# Side-chain replacements in a nanobody against a GIY-YIG domain-containing protein

The target was a GIY-YIG domain-containing protein.

Target sequence: MSEQTSIWFLYVIRTAKQSLYTGITTDVQRRLRQHQNNKGAKHLKGHQDLKVVYQVKVGGRSLALKLEYRIKHLSKKDKEALIIQSPDLNNLLKLLDK

Starting nanobody, numbered sequentially along the chain: QVQLQESGGGLVQAGGSLRLSCAASGRTISTYAMGWFRQAPGKEREFVATVAGRVDFTVYADFVKGRFTLSRDNAKNMVYLQMNSLKPEDTAVYYCGARRSPLVAIDADDYDYWGQGTQVTVSS

Predicted complex (target, then binder):
Amino acid sequence: MSEQTSIWFLYVIRTAKQSLYTGITTDVQRRLRQHQNNKGAKHLKGHQDLKVVYQVKVGGRSLALKLEYRIKHLSKKDKEALIIQSPDLNNLLKLLDK
Amino acid sequence: QVQLQESGGGLVQAGGSLRLSCAASGRTISTYAMGWFRQAPGKEREFVATVAGRVDFTVYADFVKGRFTLSRDNAKNMVYLQMNSLKPEDTAVYYCGARRSPLVAIDADDYDYWGQGTQVTVSS
Repeated sequence: MSEQTSIWFLYVIRTAKQSLYTGITTDVQRRLRQHQNNKGAKHLKGHQDLKVVYQVKVGGRSLALKLEYRIKHLSKKDKEALIIQSPDLNNLLKLLDK
Repeated sequence: QVQLQESGGGLVQAGGSLRLSCAASGRTISTYAMGWFRQAPGKEREFVATVAGRVDFTVYADFVKGRFTLSRDNAKNMVYLQMNSLKPEDTAVYYCGARRSPLVAIDADDYDYWGQGTQVTVSS
């Protein structure tokens, strides 16, 4: 008997209009293709030129959801700062620590 | 409330070195992103270097080209800018800034606290 857990990633997508979308997934490239084909998030509907500008391997789904929530609620300036820093998981946790 | 005070400026010949210090008081700065900016007469504040709070991450402006080194001493509540191979173009008032966020910023408008500045003059 083996327990297999999905490995979750957090990612940020930039649209051609320079807006930012934060999400989590087990496969960033598959999720990006879903967004480009209008089968993903409705905030990205109609956008063709999407680019992943940040991603980080998180591991468990619960932590990925918490990080997604925290990052979604950053100001745009702080999201841009996060992209510049492109932290790994350990540093991301430290940067978002209260 | 954070108060910042720069020091270490002065007159130096081209090719010389200066070490700028930024002393912080009021609160510890370990969780603040800290930055150095400079302003020549008639110009806007120009980004020089910034360091994140909480983590070891530093960004330098392209014109620095390895000549300046930003460091942070959280125990002394200090930030430093070691400036080597100085050029006349480096002449400016240098300002220390702090963000209430550990995330770095390269735009002066994203900084919440500023020092009074220290003059650096590089003669040819």

All structures and changes in binding described here were predicted by computation, and none was measured.

## F57N+D110A

The first step combined F57N in CDR2 with D110A in CDR3, and the variant was predicted to bind worse. The binder's Phe57 had rested against target Ile84 and Gln85, whereas the smaller, polar asparagine reached only Gln85. Ala110 all but lost the contact that Asp110 had made with target Lys77. Binder Val59 and Ile106 now met Ile84, apparently without making up the loss. The starting nanobody remained the working design.

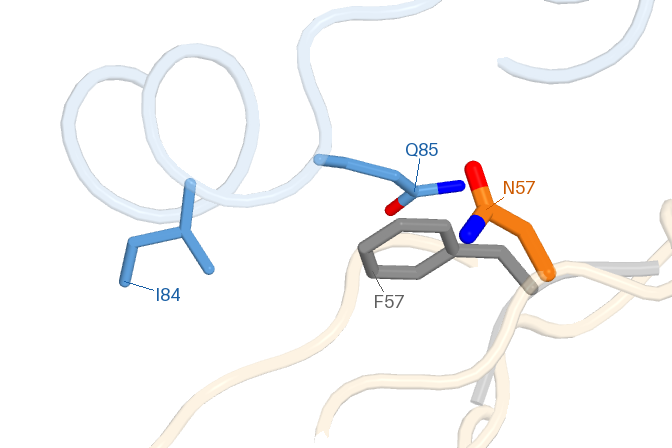
F57N is shown with the old side chain in gray, the new one in orange, and target Ile84 and Gln85 in blue. Here and below, any dashes link polar atoms that lie close in one sampled model; some don't hold up in repeat predictions, and the text doesn't count them.

## F57L+S101E

With F57L+S101E, the modelled interaction got weaker. Leu57 lay against target Pro87 and Asn91 instead of Ile84 and Gln85. In CDR3, Ser101 had only grazed target Asp78, and glutamate placed a second negative charge beside it. Repulsion may explain why binder Leu103 left target Leu82 and binder Val104 lost its backbone hydrogen bond to target Gln85, although either replacement could have contributed. Neither was kept.

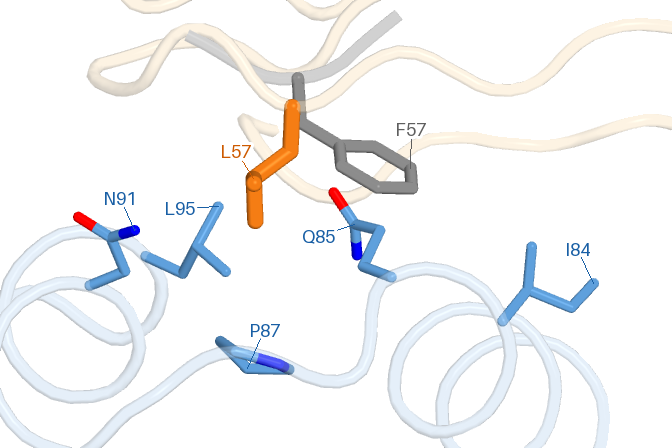
F57L is shown with target Ile84, Gln85, Pro87 and Asn91.

## V104G+D107G

Two CDR3 replacements, V104G+D107G, left predicted binding about the same. Gly104 lost valine's side-chain contact with target Gln85 but kept the hydrogen bond, which needed only the backbone. Position 107 had no lasting target contact in either form. Elsewhere, binder Val59 and Ile106 gained contacts while Arg54 and Val55 lost some, perhaps balancing out. The working design was unchanged.

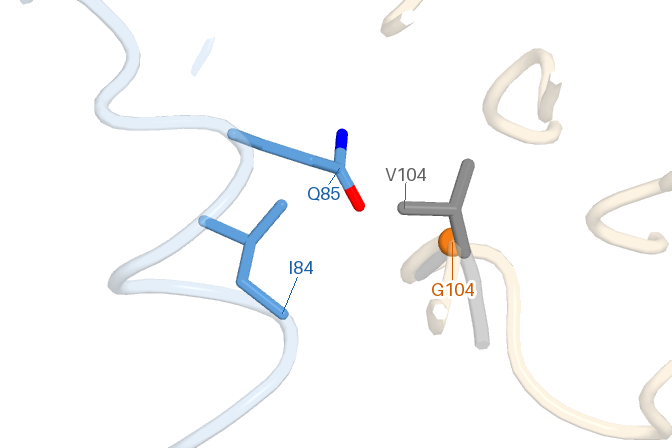
V104G appears beside target Ile84 and Gln85.

## A52I+R54D

The CDR2 pair A52I+R54D was far inferior by the score. Ala52 had sat at the fringe of target Gln85, and Arg54 had hydrogen-bonded to the backbone of target Lys94 and Asp97. The variant could not be placed reliably, so its contacts were unknown. Aspartate cannot donate hydrogen bonds as arginine does and might be repelled by Asp97, while isoleucine might crowd the loop. Both were discarded.

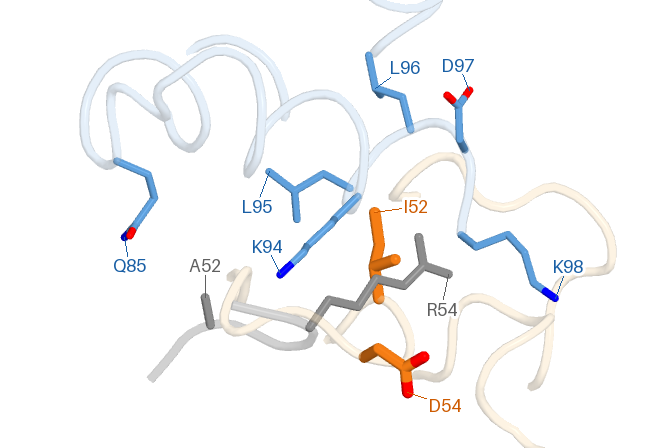
R54D and A52I are shown with target Gln85 and the stretch from Lys94 to Lys98.

## I106L

The single CDR3 replacement I106L improved the modelled interface. Ile106 had made no consistent contact, but Leu106 settled against Ile84 on a target helix. The two side chains are equal in size and similarly hydrophobic, but leucine branches one carbon farther from the backbone, which probably let it reach this nonpolar partner. I106L entered the working design.

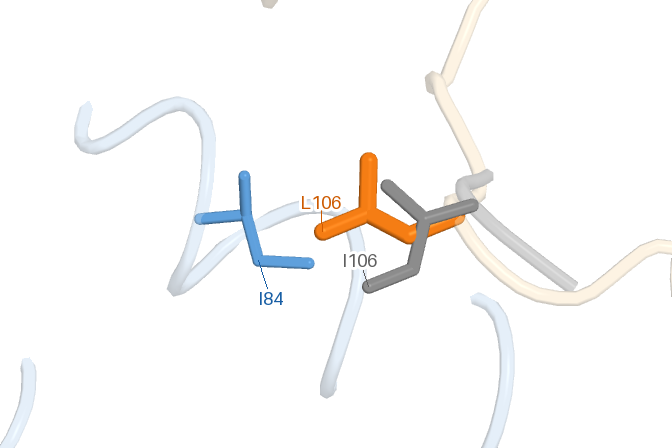
I106L appears next to target Ile84.

## F57Q+L103K

F57Q+L103K was expected to hurt binding greatly. In the working design, Phe57 touched target Gln85, and Leu103 of CDR3 nestled among target Asp78, Leu82 and Leu95. No dependable arrangement emerged for the variant. Although lysine could in principle pair with Asp78, burying its charge between leucines would probably be costly. The loss of the aromatic ring at 57 may also have mattered, and the pair was dropped.

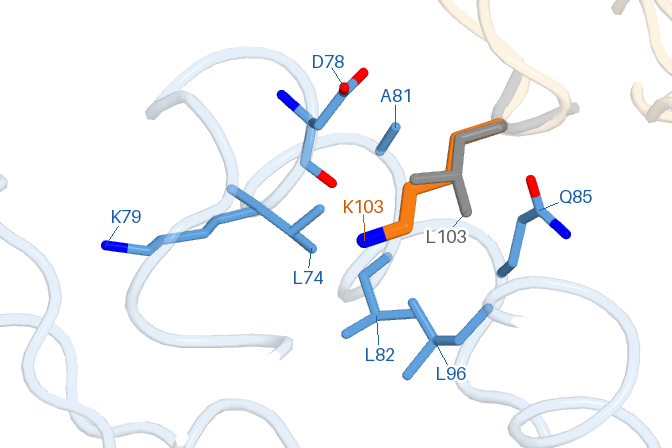
L103K, laid onto the earlier design's pose, is shown with target Asp78, Ala81, Leu82 and Gln85.

## P102S

On its own, P102S weakened the modelled interaction. The ring of Pro102 in CDR3 had leaned on target Leu95, whereas serine only brushed Leu95 and Gln85. Binder Arg54 also traded its hydrogen bonds to the target backbone for a salt bridge with Asp97. Proline offers a nonpolar surface and restricts the backbone, and serine probably gave up both benefits. Pro102 stayed.

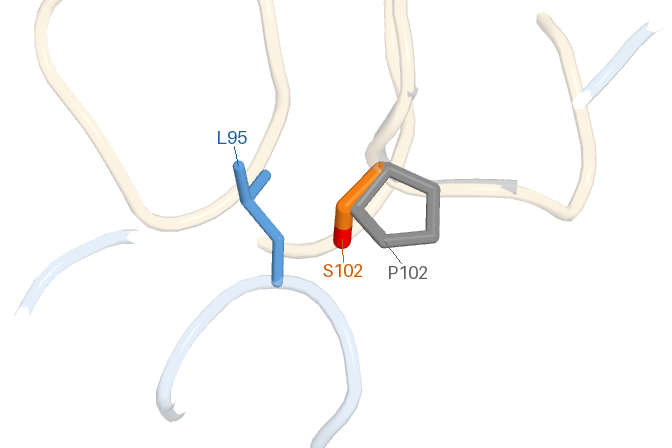
P102S is shown beside target Leu95.

## P102V+L106V

The variant carrying P102V+L106V was predicted to bind worse. Val102 preserved the contact with target Leu95, but Val106, one carbon shorter than leucine, no longer held against target Ile84. A new hydrogen bond from binder Ser101 to target Asp78 did not compensate. Lost reach at 106 was a plausible cause, though a cost of removing proline could not be excluded. Neither valine was retained.

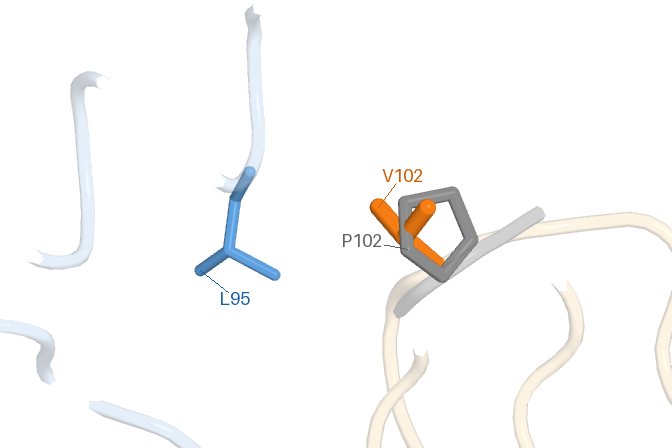
P102V appears with target Leu95.

## P102I

With P102I alone, the modelled interface deteriorated sharply. Where proline had met target Leu95, the isoleucine variant gave no trustworthy complex to inspect. Hydrophobicity was evidently not enough here. Taken with the serine and valine variants, this suggested that proline's compact ring or its hold on the loop's shape mattered. The working design kept Pro102.

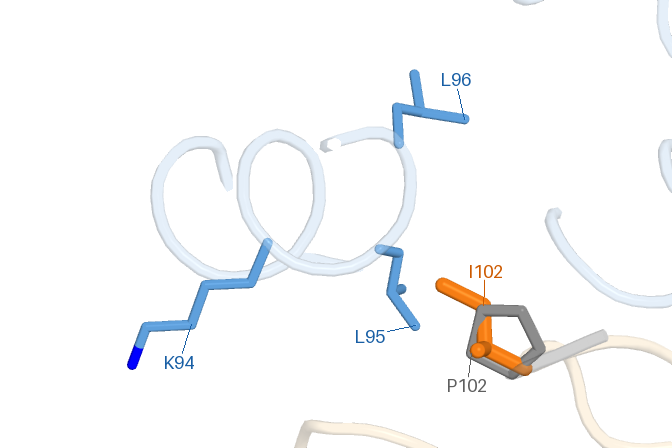
P102I is shown with target Lys94, Leu95 and Leu96.

## P102V+V104G

Combining P102V with V104G made the modelled interaction much weaker. Val102 scarcely reached target Leu95, and Gly104 kept only the backbone hydrogen bond to target Gln85. In CDR2, Arg54 lost its bond to target Lys94, and Val55 left target Asn91. V104G had been tolerated earlier with proline present, so adding flexible glycine while removing proline may have loosened CDR3 too much. The pair was set aside.

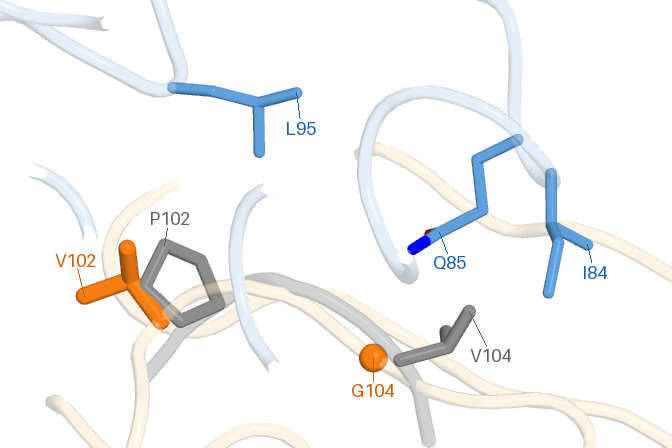
V104G and P102V appear with target Ile84, Gln85 and Leu95.

## L103I+D110T

L103I+D110T was predicted to bind far worse. Leu103 had spanned target Asp78, Leu82 and Leu95, but Ile103 touched only Ala81 and Leu82, suggesting that branching nearer the backbone fitted this site poorly. Thr110 stayed against target Lys77 but, being uncharged, lost the salt bridge that Asp110 formed in the working design. The two effects were not separated, and neither replacement went forward.

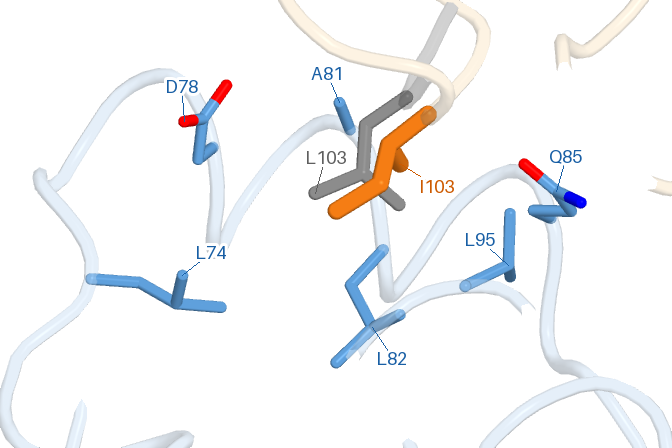
L103I is shown among target Asp78, Ala81, Leu82 and Leu95.

## V59I+D110G

The next step, V59I+D110G, was superior by the score. Ile59 in CDR2 only skimmed target Ile84, as valine had. Gly110 gave up the salt bridge and nearly all contact with target Lys77, while binder Arg54 gained a contact with target Asp97. These changes did not clearly explain the gain. They did suggest that the salt bridge was dispensable, making L103I the likelier problem in the previous step. V59I and D110G joined the working design.

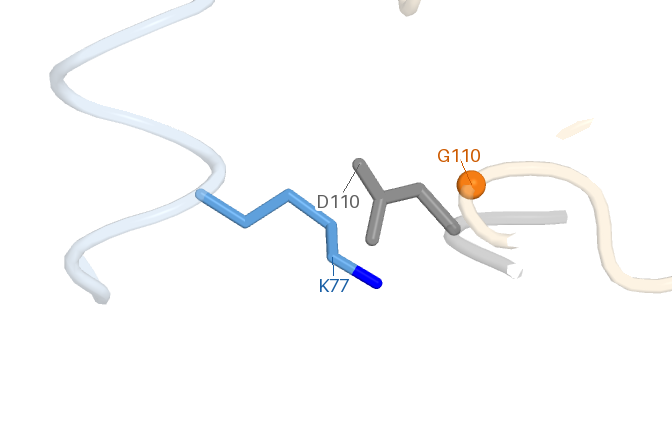
D110G appears beside target Lys77.

## F57I+R99H

The modelled interface deteriorated with F57I+R99H. Ile57 kept phenylalanine's contact with target Gln85 and added Asn91. In CDR3, however, Arg99 had formed a salt bridge with target Asp78, and the shorter, mostly neutral histidine found no stable partner. Binder Leu103 also slipped off target Leu82. The lost charge pair was a likely contributor, and both replacements were rejected.

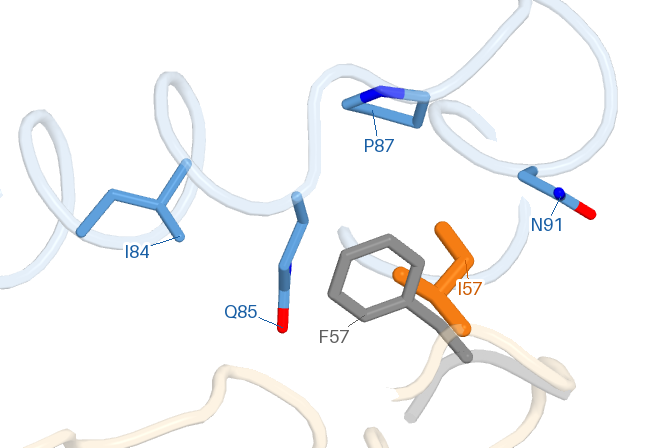
F57I is shown with target Ile84, Gln85, Pro87 and Asn91.

## R54T+L106V

R54T+L106V was inferior by the score. Arg54 had hydrogen-bonded to the backbone of target Lys94 and lain against Asp97, whereas threonine simply touched Lys94. Val106 made only glancing contact with target Ile84, echoing the earlier valine at this position. Both shorter side chains seemed to lack the necessary reach, and the working design stood.

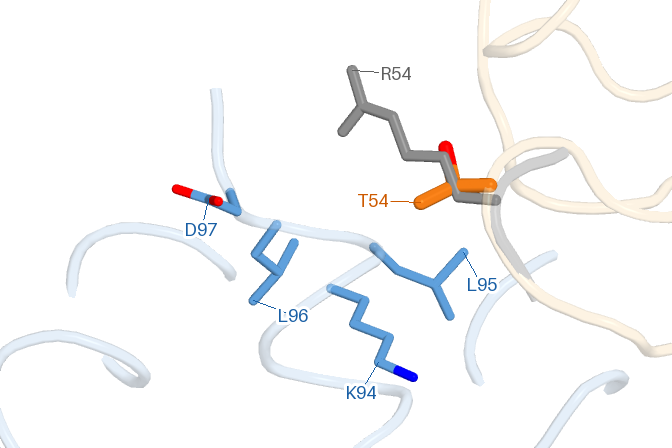
R54T appears with target Lys94, Leu95, Leu96 and Asp97.

## T31N+G53A

Together, T31N in CDR1 and G53A in CDR2 were expected to help binding. Position 31 had no regular target contact before or after, and position 53 remained at the edge of target Leu95. The differences lay elsewhere: binder Arg54 gained a hydrogen bond to the Leu95 backbone while ceasing to lie against target Asp97, Phe57 regained target Ile84, and Asp107 formed a salt bridge with target Lys77. Alanine may have steadied CDR2, but neither replacement was tested alone. Both were carried forward.

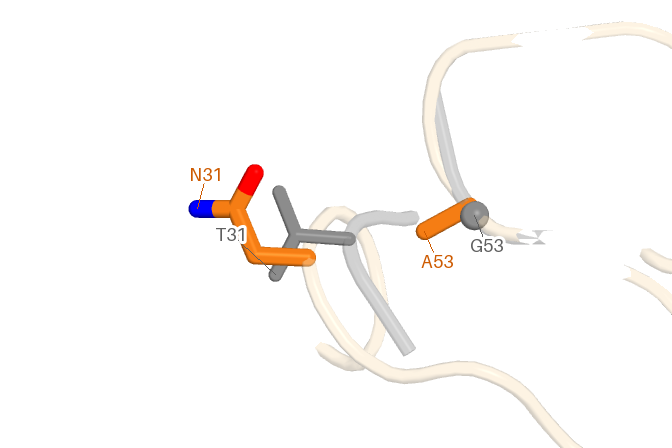
G53A and T31N are shown, with no target residue close enough to be drawn.

## R99F+L103V

The modelled interaction became far weaker with R99F+L103V. Arg99 had paired with target Asp78, and Leu103 had filled the space among target Asp78, Ala81, Leu82 and Leu95. The variant's position on the target was too uncertain to assign contacts. Phenylalanine cannot form a salt bridge, and valine was probably too short for the leucine's site. Neither was adopted.

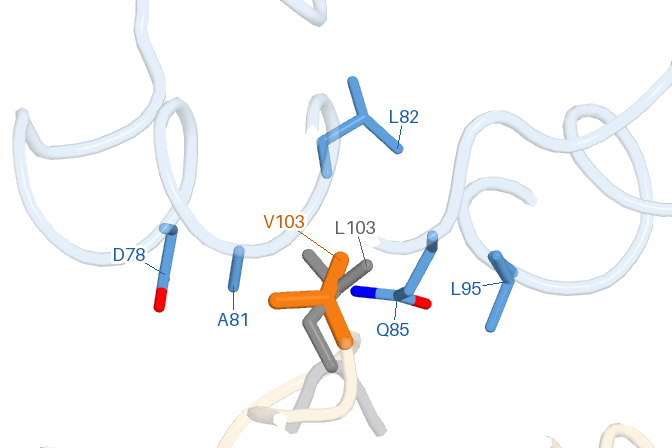
L103V is shown among target Asp78, Ala81, Leu82 and Leu95.

## F57L+S101G

F57L+S101G was predicted to bind much worse. Phe57 had covered target Ile84 and Gln85, and Ser101 had hydrogen-bonded to target Asp78. No reliable complex was obtained for comparison. Glycine removed the bonding hydroxyl and may have loosened CDR3, while leucine may have substituted poorly for the flat ring. The working design was retained.

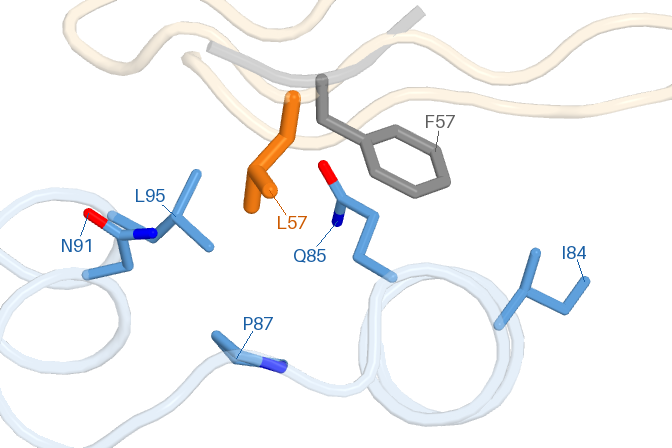
F57L appears with target Ile84, Gln85, Pro87 and Asn91.

## I106L+V59I+D110G+T31N+G53A

The best design carried these five replacements. It was predicted to bind far better than the starting nanobody, and its interface was modelled with confidence.

Final sequence: QVQLQESGGGLVQAGGSLRLSCAASGRTISNYAMGWFRQAPGKEREFVATVAARVDFTIYADFVKGRFTLSRDNAKNMVYLQMNSLKPEDTAVYYCGARRSPLVALDADGYDYWGQGTQVTVSS

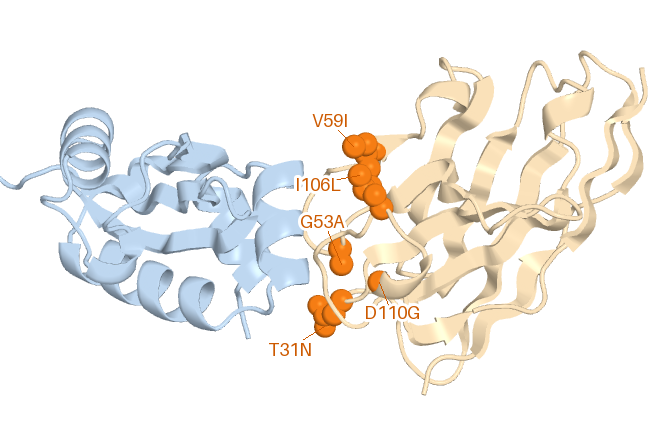
The whole final complex is shown with the target in pale blue, the binder in pale orange, and the side chains that differ from the start as orange spheres.

The predictions favored a binder with precisely shaped nonpolar side chains against the target's helices. Binder Leu103 sat among target Ala81, Leu82 and Leu95, with Pro102 and Val55 also on Leu95, Leu106 on target Ile84, and Phe57 across target Ile84 and Gln85.

Around this core, they favored complementary polar groups: a long hydrogen-bond donor, Arg54, for the target backbone at Lys94, Leu95 and Asp97, and positive Arg99 with the Ser101 hydroxyl for target Asp78. The backbone of binder Val104 bonded to target Gln85. Binder Asp107 and Asp109 paired with target Lys77, and an acid at binder position 110 appeared unnecessary.

The predictions argued most directly against replacing binder Pro102. They also disfavored variants that altered Phe57 or Leu103, shortened Leu106, removed Arg54 or Arg99, or put an acid or glycine at 101, although each of those changes was tested only alongside another.